# An antibody Fv against an XRE family transcriptional regulator

The starting design is an antibody Fv that sits across helices and adjoining loops of an XRE family transcriptional regulator from Bacillota. No experiment stands behind what follows: the structures and binding outcomes are all predictions.

Target sequence: MYLNKEKIKELMQVKAGGNYHEFARQLRIDVAQLHRVLNTQAKAGPKLLGCFMRYCQDNGLDFKQYIFLEEPLHVCNSSQTTVLDTGTEGK

Starting design: VH: EVQLQQSGPELVKPGASVKMSCKASGYTFTSYELNWVKQSHGKSLEWIGRIVPSSGKTFYNQKFKGKATLTVDKSSRTAHMELRSLTSADSALYFCVRFSGDDSPDTDYWGQGTTVTVSS VL: DILLTQSPAILSVSPGERVSFSCRASQSLDKLLHWYQQRTNGSPRLVIKYANELVSGIPSRFSGSGSGTDFTLSINSVESEDIADYYCQQDSNSPKTFGGGTKLEIK

Predicted starting complex, target first:
């Protein structure tokens, strides 16, 4: 599972004026971790994903608009958004 | 290895336009934003803007809106910057930059720079 | 725009001395402050990221410290290859902005 970095940066623009410090504060995560995940190939860890899911829930946002199940092919389609399939549904 | 190769020096007249290029290699071109930075008189660094190669979407420093136009050609893995209505204040060294590194080590990559000299 | 103020404009030191470069931000950056080295006729090279993380391939004599508004780059024993201009750069808010630079000279 991977974050849709472009859509999350758009969300950050809307919610935090494009300010990483402010957005990280809203998400309750480390700002350097947020910056790396959005700007490098660093993968989001379980804590960041959980914080972002809670943020989406608290703000009435659809978390699945901001993720991919598999790493997107950069030549193909980057708009594919899928439900997080990490076994939570099979309980 | 990641490389950004920029076009050669430009000597241009006031009022003209110039278009410079930045050819990327050693990474998936559409996966990373490309940025442009102006260095005036060997010292002052200013961020001009960035372009998302997959979509062509651009974001500009307000100071450079109307001055700079950023484009990409995905098939040649080349980014371009056009500067218009040139004045002596536009004489500078211009870099293309990939600020976010994803390789090991995770660092920035800078082109060698393109010198623009505005003179008669 | 976030203003970064670097001081002093020029540092002149003898080989082997410790040197410190100062960068002050007009508002809090947390740790989203990076340091660049630019040698004469060269492109900028990232030396410290996120205030205090040494970039791979940069000598261990370089270090960074600070958070918020006050940041320091240090070289604990200056070598002749360290002659360069040094810039801080913030990535907390758009537009990205740079400090005015500090020139390191060896006497």

Numbering runs sequentially along each chain and follows no antibody scheme. Light-chain Leu32, Tyr50 and Asp91 surround target His35, while light-chain Glu53 forms a salt bridge with target Arg36 and light-chain Ser92 makes a backbone hydrogen bond with target Tyr20. Heavy-chain Glu33 and Lys57 pair with target Lys9 and Glu10, respectively, and heavy-chain Tyr32 rests against target Gln41.

## The heavy-chain loops at target Glu10 and Thr40

Round 1 makes heavy-chain K57N+S100D, and computed binding goes up, so this becomes the running best. Position 57 trades its salt bridge with target Glu10 for a hydrogen bond to Glu6, while the new aspartate lies against target Thr40, which serine only grazed. The pose shifts, costing light-chain Asp30 its hydrogen bond to target His21. A closer heavy-chain fit may outweigh the losses, though neither mutation is tested alone.

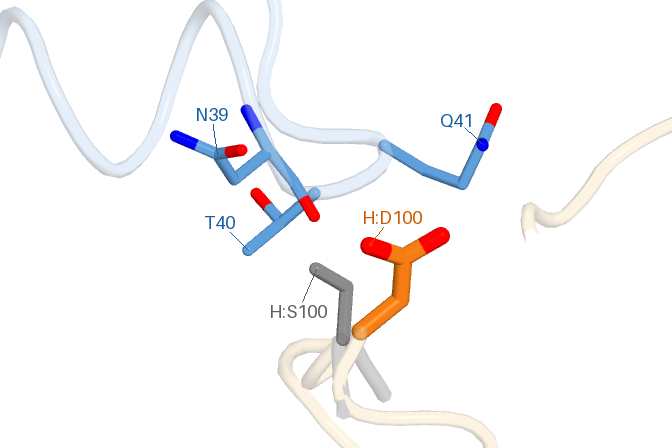
Heavy-chain S100D near target Asn39, Thr40 and Gln41, with the old binder laid onto the new pose, the old side chain gray, the new one orange and target residues blue. Here and below, any dashes link polar atoms that lie close in one sampled model; the text counts only contacts that most of the models share.

## The light chain along target Tyr20, Val31 and His35

Round 2 tries light-chain L32F+S94R, and the predicted effect is strongly negative. Leucine at 32 nestles among target Tyr20, Val31 and His35, while serine at 94 just reaches target Gly18. The variant cannot be placed reliably, so crowding by the larger side chains is only a plausible guess.

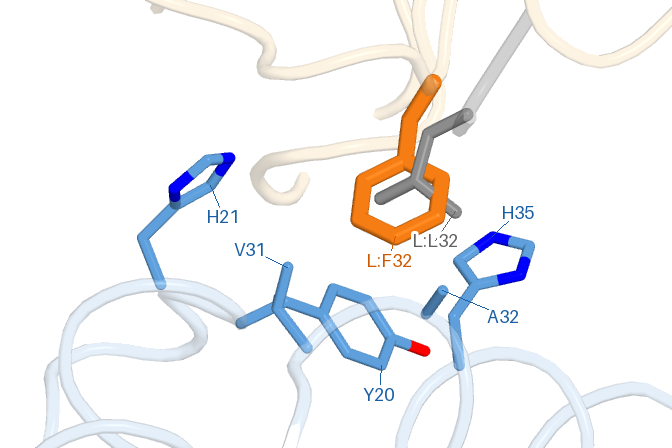
Light-chain L32F with target Tyr20, Val31 and His35.

In round 3, light-chain E53W+S92H underperforms in silico. Tryptophan cannot replace the charge that paired with target Arg36, and histidine adds bulk where the binder's backbone meets target Tyr20. Either could matter, but no dependable pose shows the new contacts.

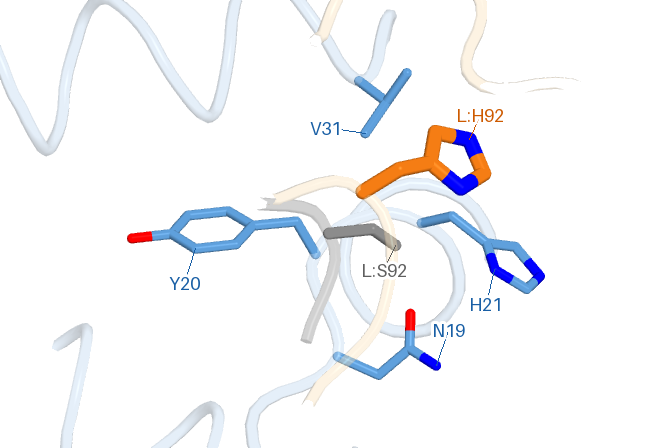
Light-chain S92H with target Asn19, Tyr20, His21 and Val31.

Round 4 combines heavy-chain G101L + light-chain L32I. Computed binding goes up, and both mutations join the running best. The new leucine only brushes target His35, Asn39 and Thr40, much as glycine brushed Thr40 and Gln41. The isoleucine keeps target Val31 and His35 but leaves Tyr20. As the Fv resettles, heavy-chain Asn57 and Phe59 engage target Glu10, and heavy-chain Asp102 meets target Thr40. The gain may owe more to this reseating than to either side chain's own contacts.

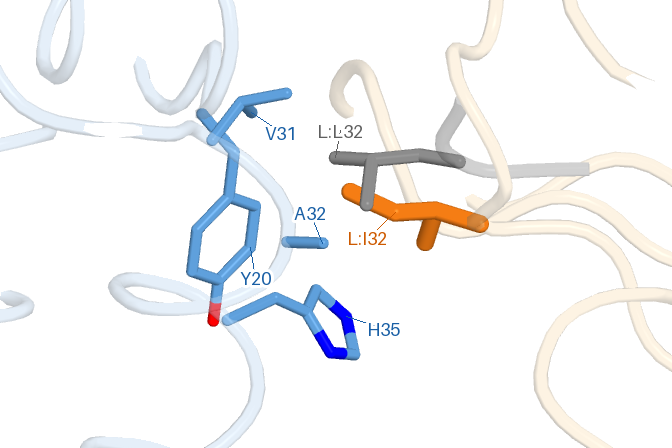
Light-chain L32I with target Tyr20, Val31, Ala32 and His35.

With light-chain V55A+S92V+S94A in round 5, computed binding is essentially unchanged, and the running best stays. Valine at 92 preserves the backbone bond to target Tyr20 and adds contact with His21. Alanine at 94 still touches target Gly18 but loses the backbone bond serine now makes there, while position 55 has no lasting contact either way. Small gains and losses may cancel.

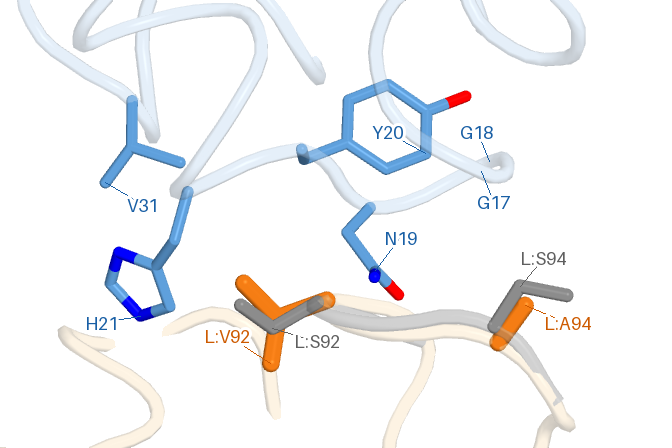
Light-chain S92V+S94A with target Gly18, Asn19, Tyr20 and His21.

Round 6 pairs heavy-chain N57S + light-chain S92Y, and computed binding goes down sharply. The shorter serine loses asparagine's hydrogen bond to target Glu10. Tyrosine lies against target His21 and Val31, but the pose moves and the light chain's backbone bonds to target Tyr20 and Gly18 disappear. Added surface contact seems a poor exchange for these hydrogen bonds.

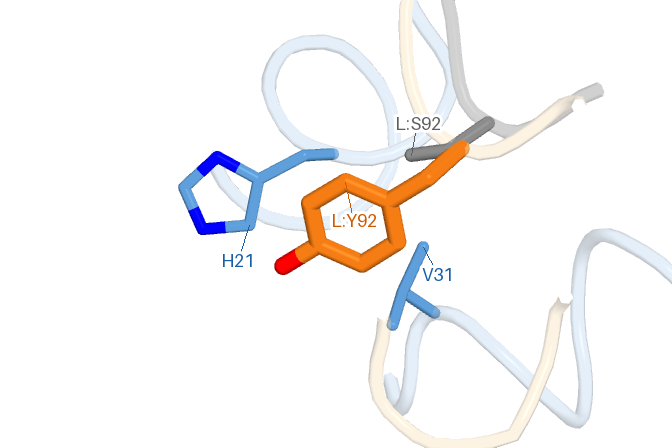
Light-chain S92Y beside target His21 and Val31.

For round 7, heavy-chain S55L + light-chain Y50D, the predicted effect is strongly negative. Leucine removes a hydroxyl that bonded to target Glu6. Aspartate removes a tyrosine that covered target His35 and Arg36 and hydrogen-bonded to the histidine. An acid near arginine looks attractive but probably cannot stand in for that ring, although the variant gives no reliable pose to check.

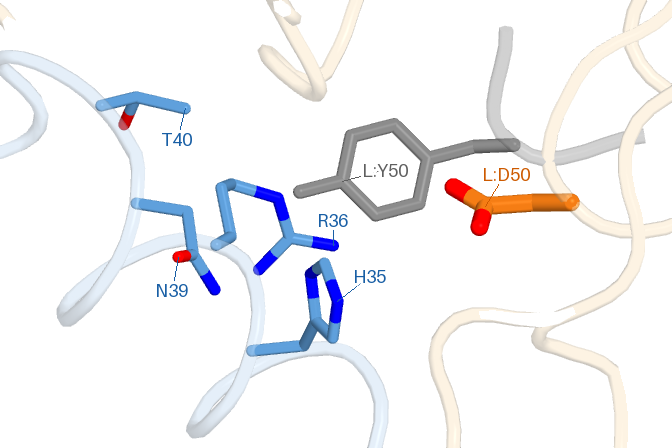
Light-chain Y50D with target His35, Arg36, Asn39 and Thr40.

Round 8 introduces light-chain D30F+H34Q+N93H, which underperforms in silico. Phenylalanine keeps the contact with target Val31 and removes a like charge near target Asp30, seemingly a useful change. However, position 34 loses its faint touch on target His35, position 93 moves from target Asn19 to His21, and light-chain Ser94 loses its backbone bond to target Gly18. Rearrangement of that loop may be the cost, despite a new backbone bond between light-chain Ser92 and target His21.

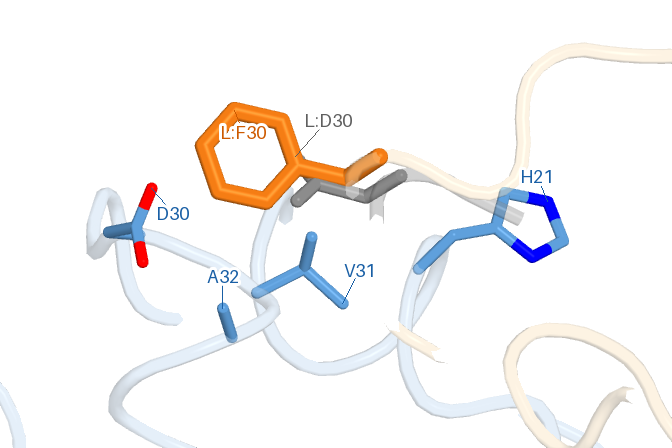
Light-chain D30F with target His21, Asp30, Val31 and Ala32.

Round 9, light-chain I32N+S92M, sends computed binding far down. Asparagine hydrogen-bonds to target His35 but gives up isoleucine's contact with Val31. Methionine keeps the backbone bond and spreads over target Tyr20, His21 and Val31, while the pose changes and light-chain Asp30 leaves target Val31. A polar residue at 32 may suit this partly hydrophobic patch poorly, or methionine may displace its neighbors.

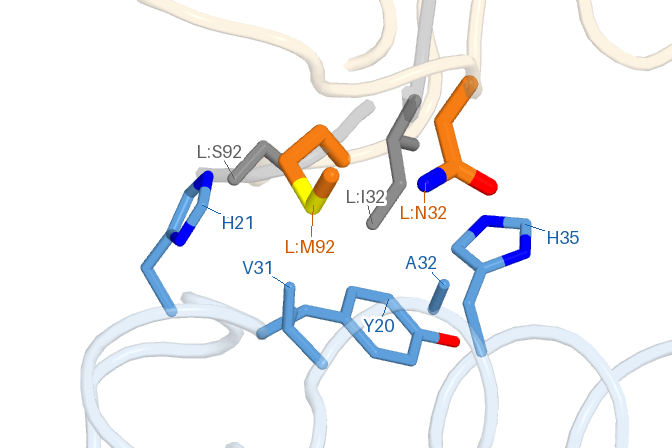
Light-chain I32N+S92M with target Tyr20, His21, Val31 and His35.

## CDR-H3 and the target stretch from His35 to Gln41

Round 10 brings heavy-chain S54G+L101I + light-chain D91G, and the variant underperforms badly in silico. Both original heavy-chain residues touch the target only lightly, whereas light-chain Asp91 presses against target His35 and hydrogen-bonds to it. Losing that aspartate is the natural suspect, but the glycines could also loosen their loops, and there is no trustworthy pose to decide.

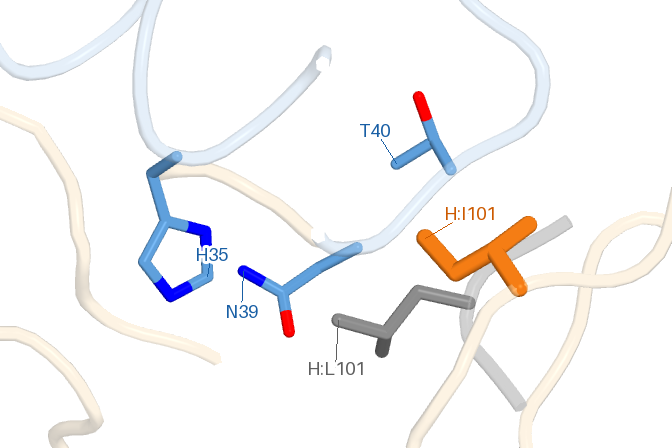
Heavy-chain L101I with target His35, Asn39 and Thr40.

In round 11, heavy-chain T28R+L101N has a negative predicted effect. Arginine just reaches target Leu73 and His74 from a previously idle position, and asparagine, like leucine, only skims target Asn39 and Thr40. In the altered pose, heavy-chain Asp102 loses its contact with target Thr40 and its bond to Gln41, and light-chain Ser94 loses its bond to target Gly18. These indirect losses may outweigh a new hydrogen bond from heavy-chain Ser54 to target Glu6.

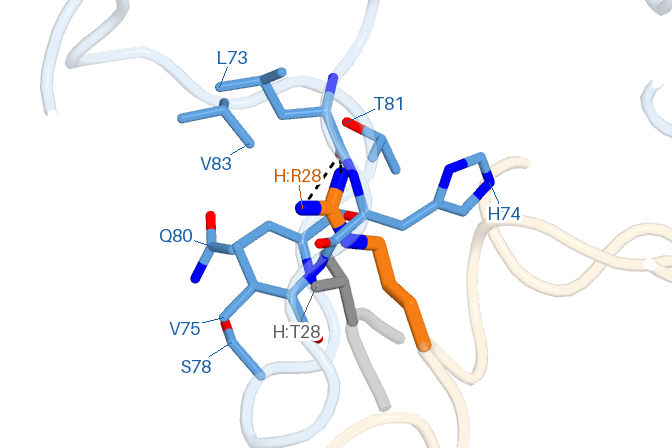
Heavy-chain T28R with target Leu73, His74 and nearby residues.

Round 12 makes heavy-chain S104K + light-chain N93Q, which outperforms in silico and becomes the running best. The mutated residues' contacts do not explain why: position 104 has no stable partner before or after, and glutamine meets target Asn19 as asparagine did. The pose does shift, so that heavy-chain Leu101 gains a backbone bond with target Asn39 and rests on Thr40, while heavy-chain Asp103 takes over target Gln41 from its neighbor at 102. The benefit may lie in this new seating of CDR-H3.

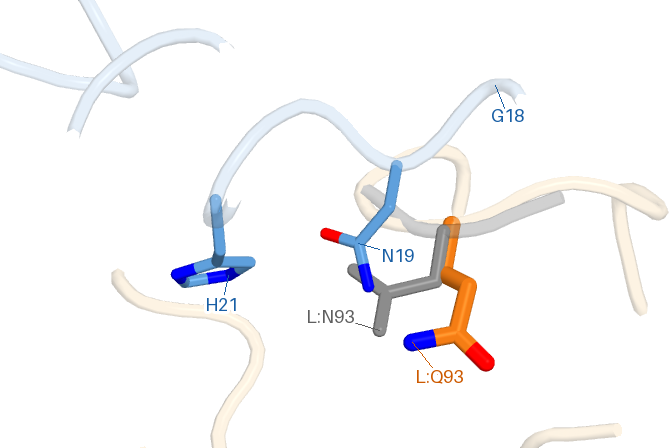
Light-chain N93Q with target Gly18, Asn19 and His21.

Round 13 tests heavy-chain S31R + light-chain Y50R, and computed binding goes down steeply. Arginine at 31 gains hydrogen bonds to target Gln41, where serine had no regular contact. Arginine at 50, however, loses tyrosine's hold on target His35 and puts positive charge beside target Arg36. Lost packing and repulsion probably outweigh the heavy-chain gain.

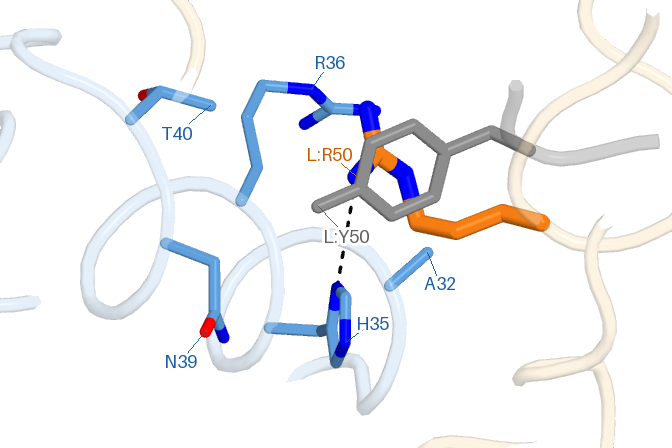
Light-chain Y50R with target Ala32, His35 and Arg36.

With heavy-chain N57R+D102H in round 14, the predicted effect is negative. Locally both look helpful: arginine replaces a hydrogen bond to target Glu10 with a salt bridge, and histidine lies against target Thr40 and Gln41, where aspartate hardly reached. The pose moves and heavy-chain Asp103 loses target Gln41, but the contacts do not clearly account for the decline.

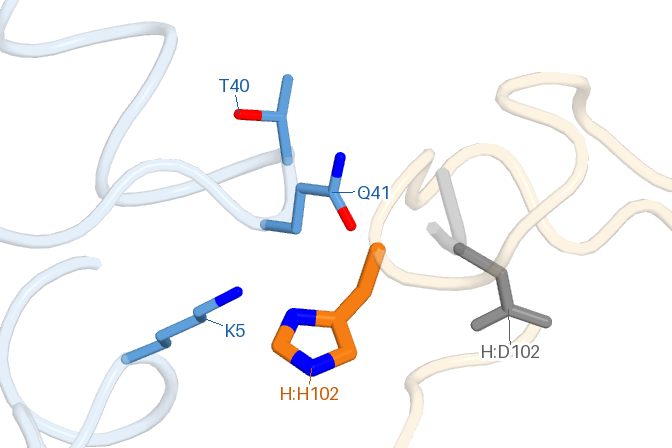
Heavy-chain D102H with target Lys5, Thr40 and Gln41.

## CDR-H2 and CDR-L2 at target Glu10 and Arg36

Round 15 combines heavy-chain S55K+D100T + light-chain K96P. The predicted effect is positive, and all three mutations are carried forward. Serine at 55 has by now lost its target contact, and lysine there forms a salt bridge with target Glu10. Threonine gives up the salt bridge that aspartate has come to make with target Lys9 and settles against Asn39. Position 96 makes no lasting contact either way, though proline may shape its loop, since light-chain Ser92 gains a hydrogen bond to target His21. The credit cannot be divided.

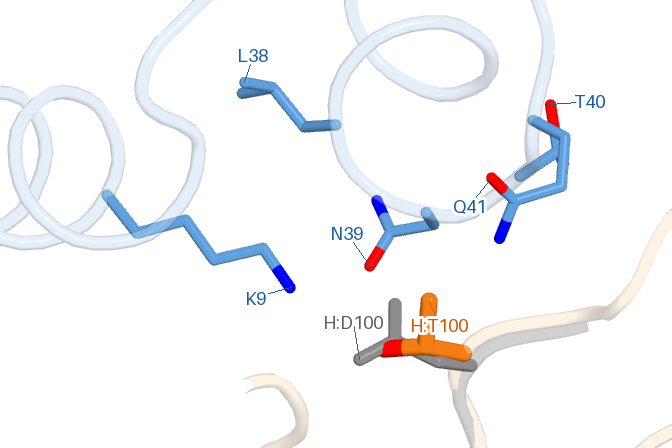
Heavy-chain D100T with target Lys9, Asn39 and Thr40.

In round 16, heavy-chain N57Y + light-chain Y50E underperforms by a wide margin in silico. The mutations remove the amide bonded to target Glu10 and the ring spanning target His35, Arg36 and Thr40. No convincing pose emerges, but the result fits the idea that charge cannot replace the tyrosine at 50.

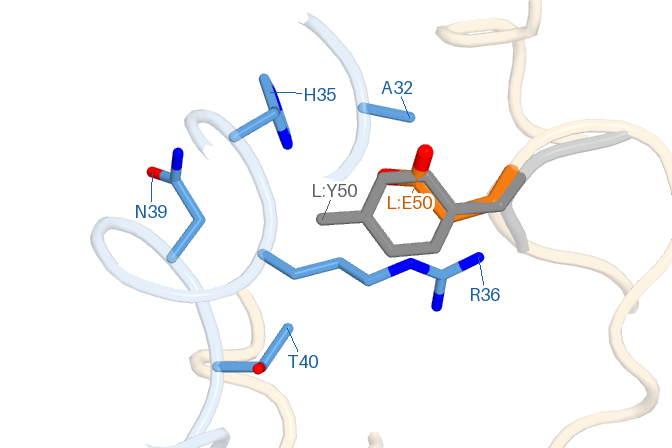
Light-chain Y50E, laid onto the earlier design's pose, with target His35, Arg36 and Thr40.

Round 17 tries heavy-chain F29H + light-chain E53V, and computed binding goes far down. Valine abandons the salt bridge with target Arg36, while histidine gains only a glancing contact with target His74. As the pose shifts, heavy-chain Asp102 regains target Thr40 and Gln41, but heavy-chain Ser54 loses its bond to target Glu6, and heavy-chain Thr100 and Leu101 lose their hold on target Asn39. The missing charge pair is a likely cause, though the replaced phenylalanine may also have supported its own loop.

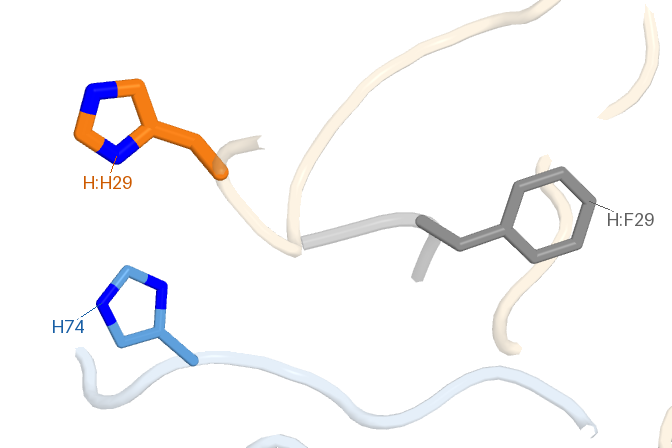
Heavy-chain F29H near target His74, with the old binder laid onto the new pose.

## The whole interface

The overall best is the design from round 15, which far outperforms the start in silico. Relative to the start, it carries heavy-chain S55K+K57N+S100T+G101L+S104K and light-chain L32I+N93Q+K96P, and its interface is modelled with confidence.

Final design: VH: EVQLQQSGPELVKPGASVKMSCKASGYTFTSYELNWVKQSHGKSLEWIGRIVPSKGNTFYNQKFKGKATLTVDKSSRTAHMELRSLTSADSALYFCVRFTLDDKPDTDYWGQGTTVTVSS VL: DILLTQSPAILSVSPGERVSFSCRASQSLDKILHWYQQRTNGSPRLVIKYANELVSGIPSRFSGSGSGTDFTLSINSVESEDIADYYCQQDSQSPPTFGGGTKLEIK

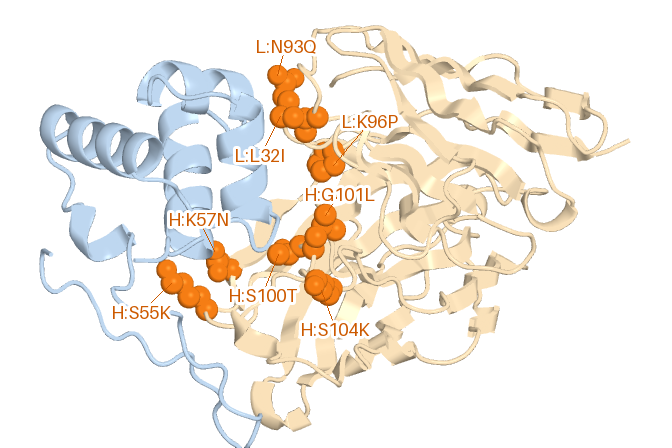
The final complex, with the target pale blue, the binder pale orange and side chains that differ from the start as orange spheres.

Because the mutations always come in groups, preferences at single positions are inferences. Around target His35, the predictions favor an aromatic hydrogen-bonding residue, light-chain Tyr50, together with the acidic light-chain Asp91 and an aliphatic light-chain Ile32 that also covers target Val31. Light-chain Glu53 supplies the countercharge for target Arg36. Small residues at light-chain 92 and 94 suit backbone pairing with target Tyr20 and Gly18, with valine apparently tolerated at 92, and an amide at 93 suits target Asn19.

On the heavy chain, the predictions favor Glu33 opposite target Lys9, Ser54 bonded to target Glu6, and a positive Lys55 with a neutral Asn57 at target Glu10. Heavy-chain Thr100, Leu101 and Asp103 follow target Asn39 to Gln41 through close packing and backbone hydrogen bonds.

The predictions argue against a charge at light-chain 50, loss of the acids at light-chain 53 or 91, an aromatic or polar residue at light-chain 32, and bulky side chains at light-chain 92 or heavy-chain 57. Above all, they favor adding contacts while keeping the hold on target His35 and Arg36 and the backbone pairing intact.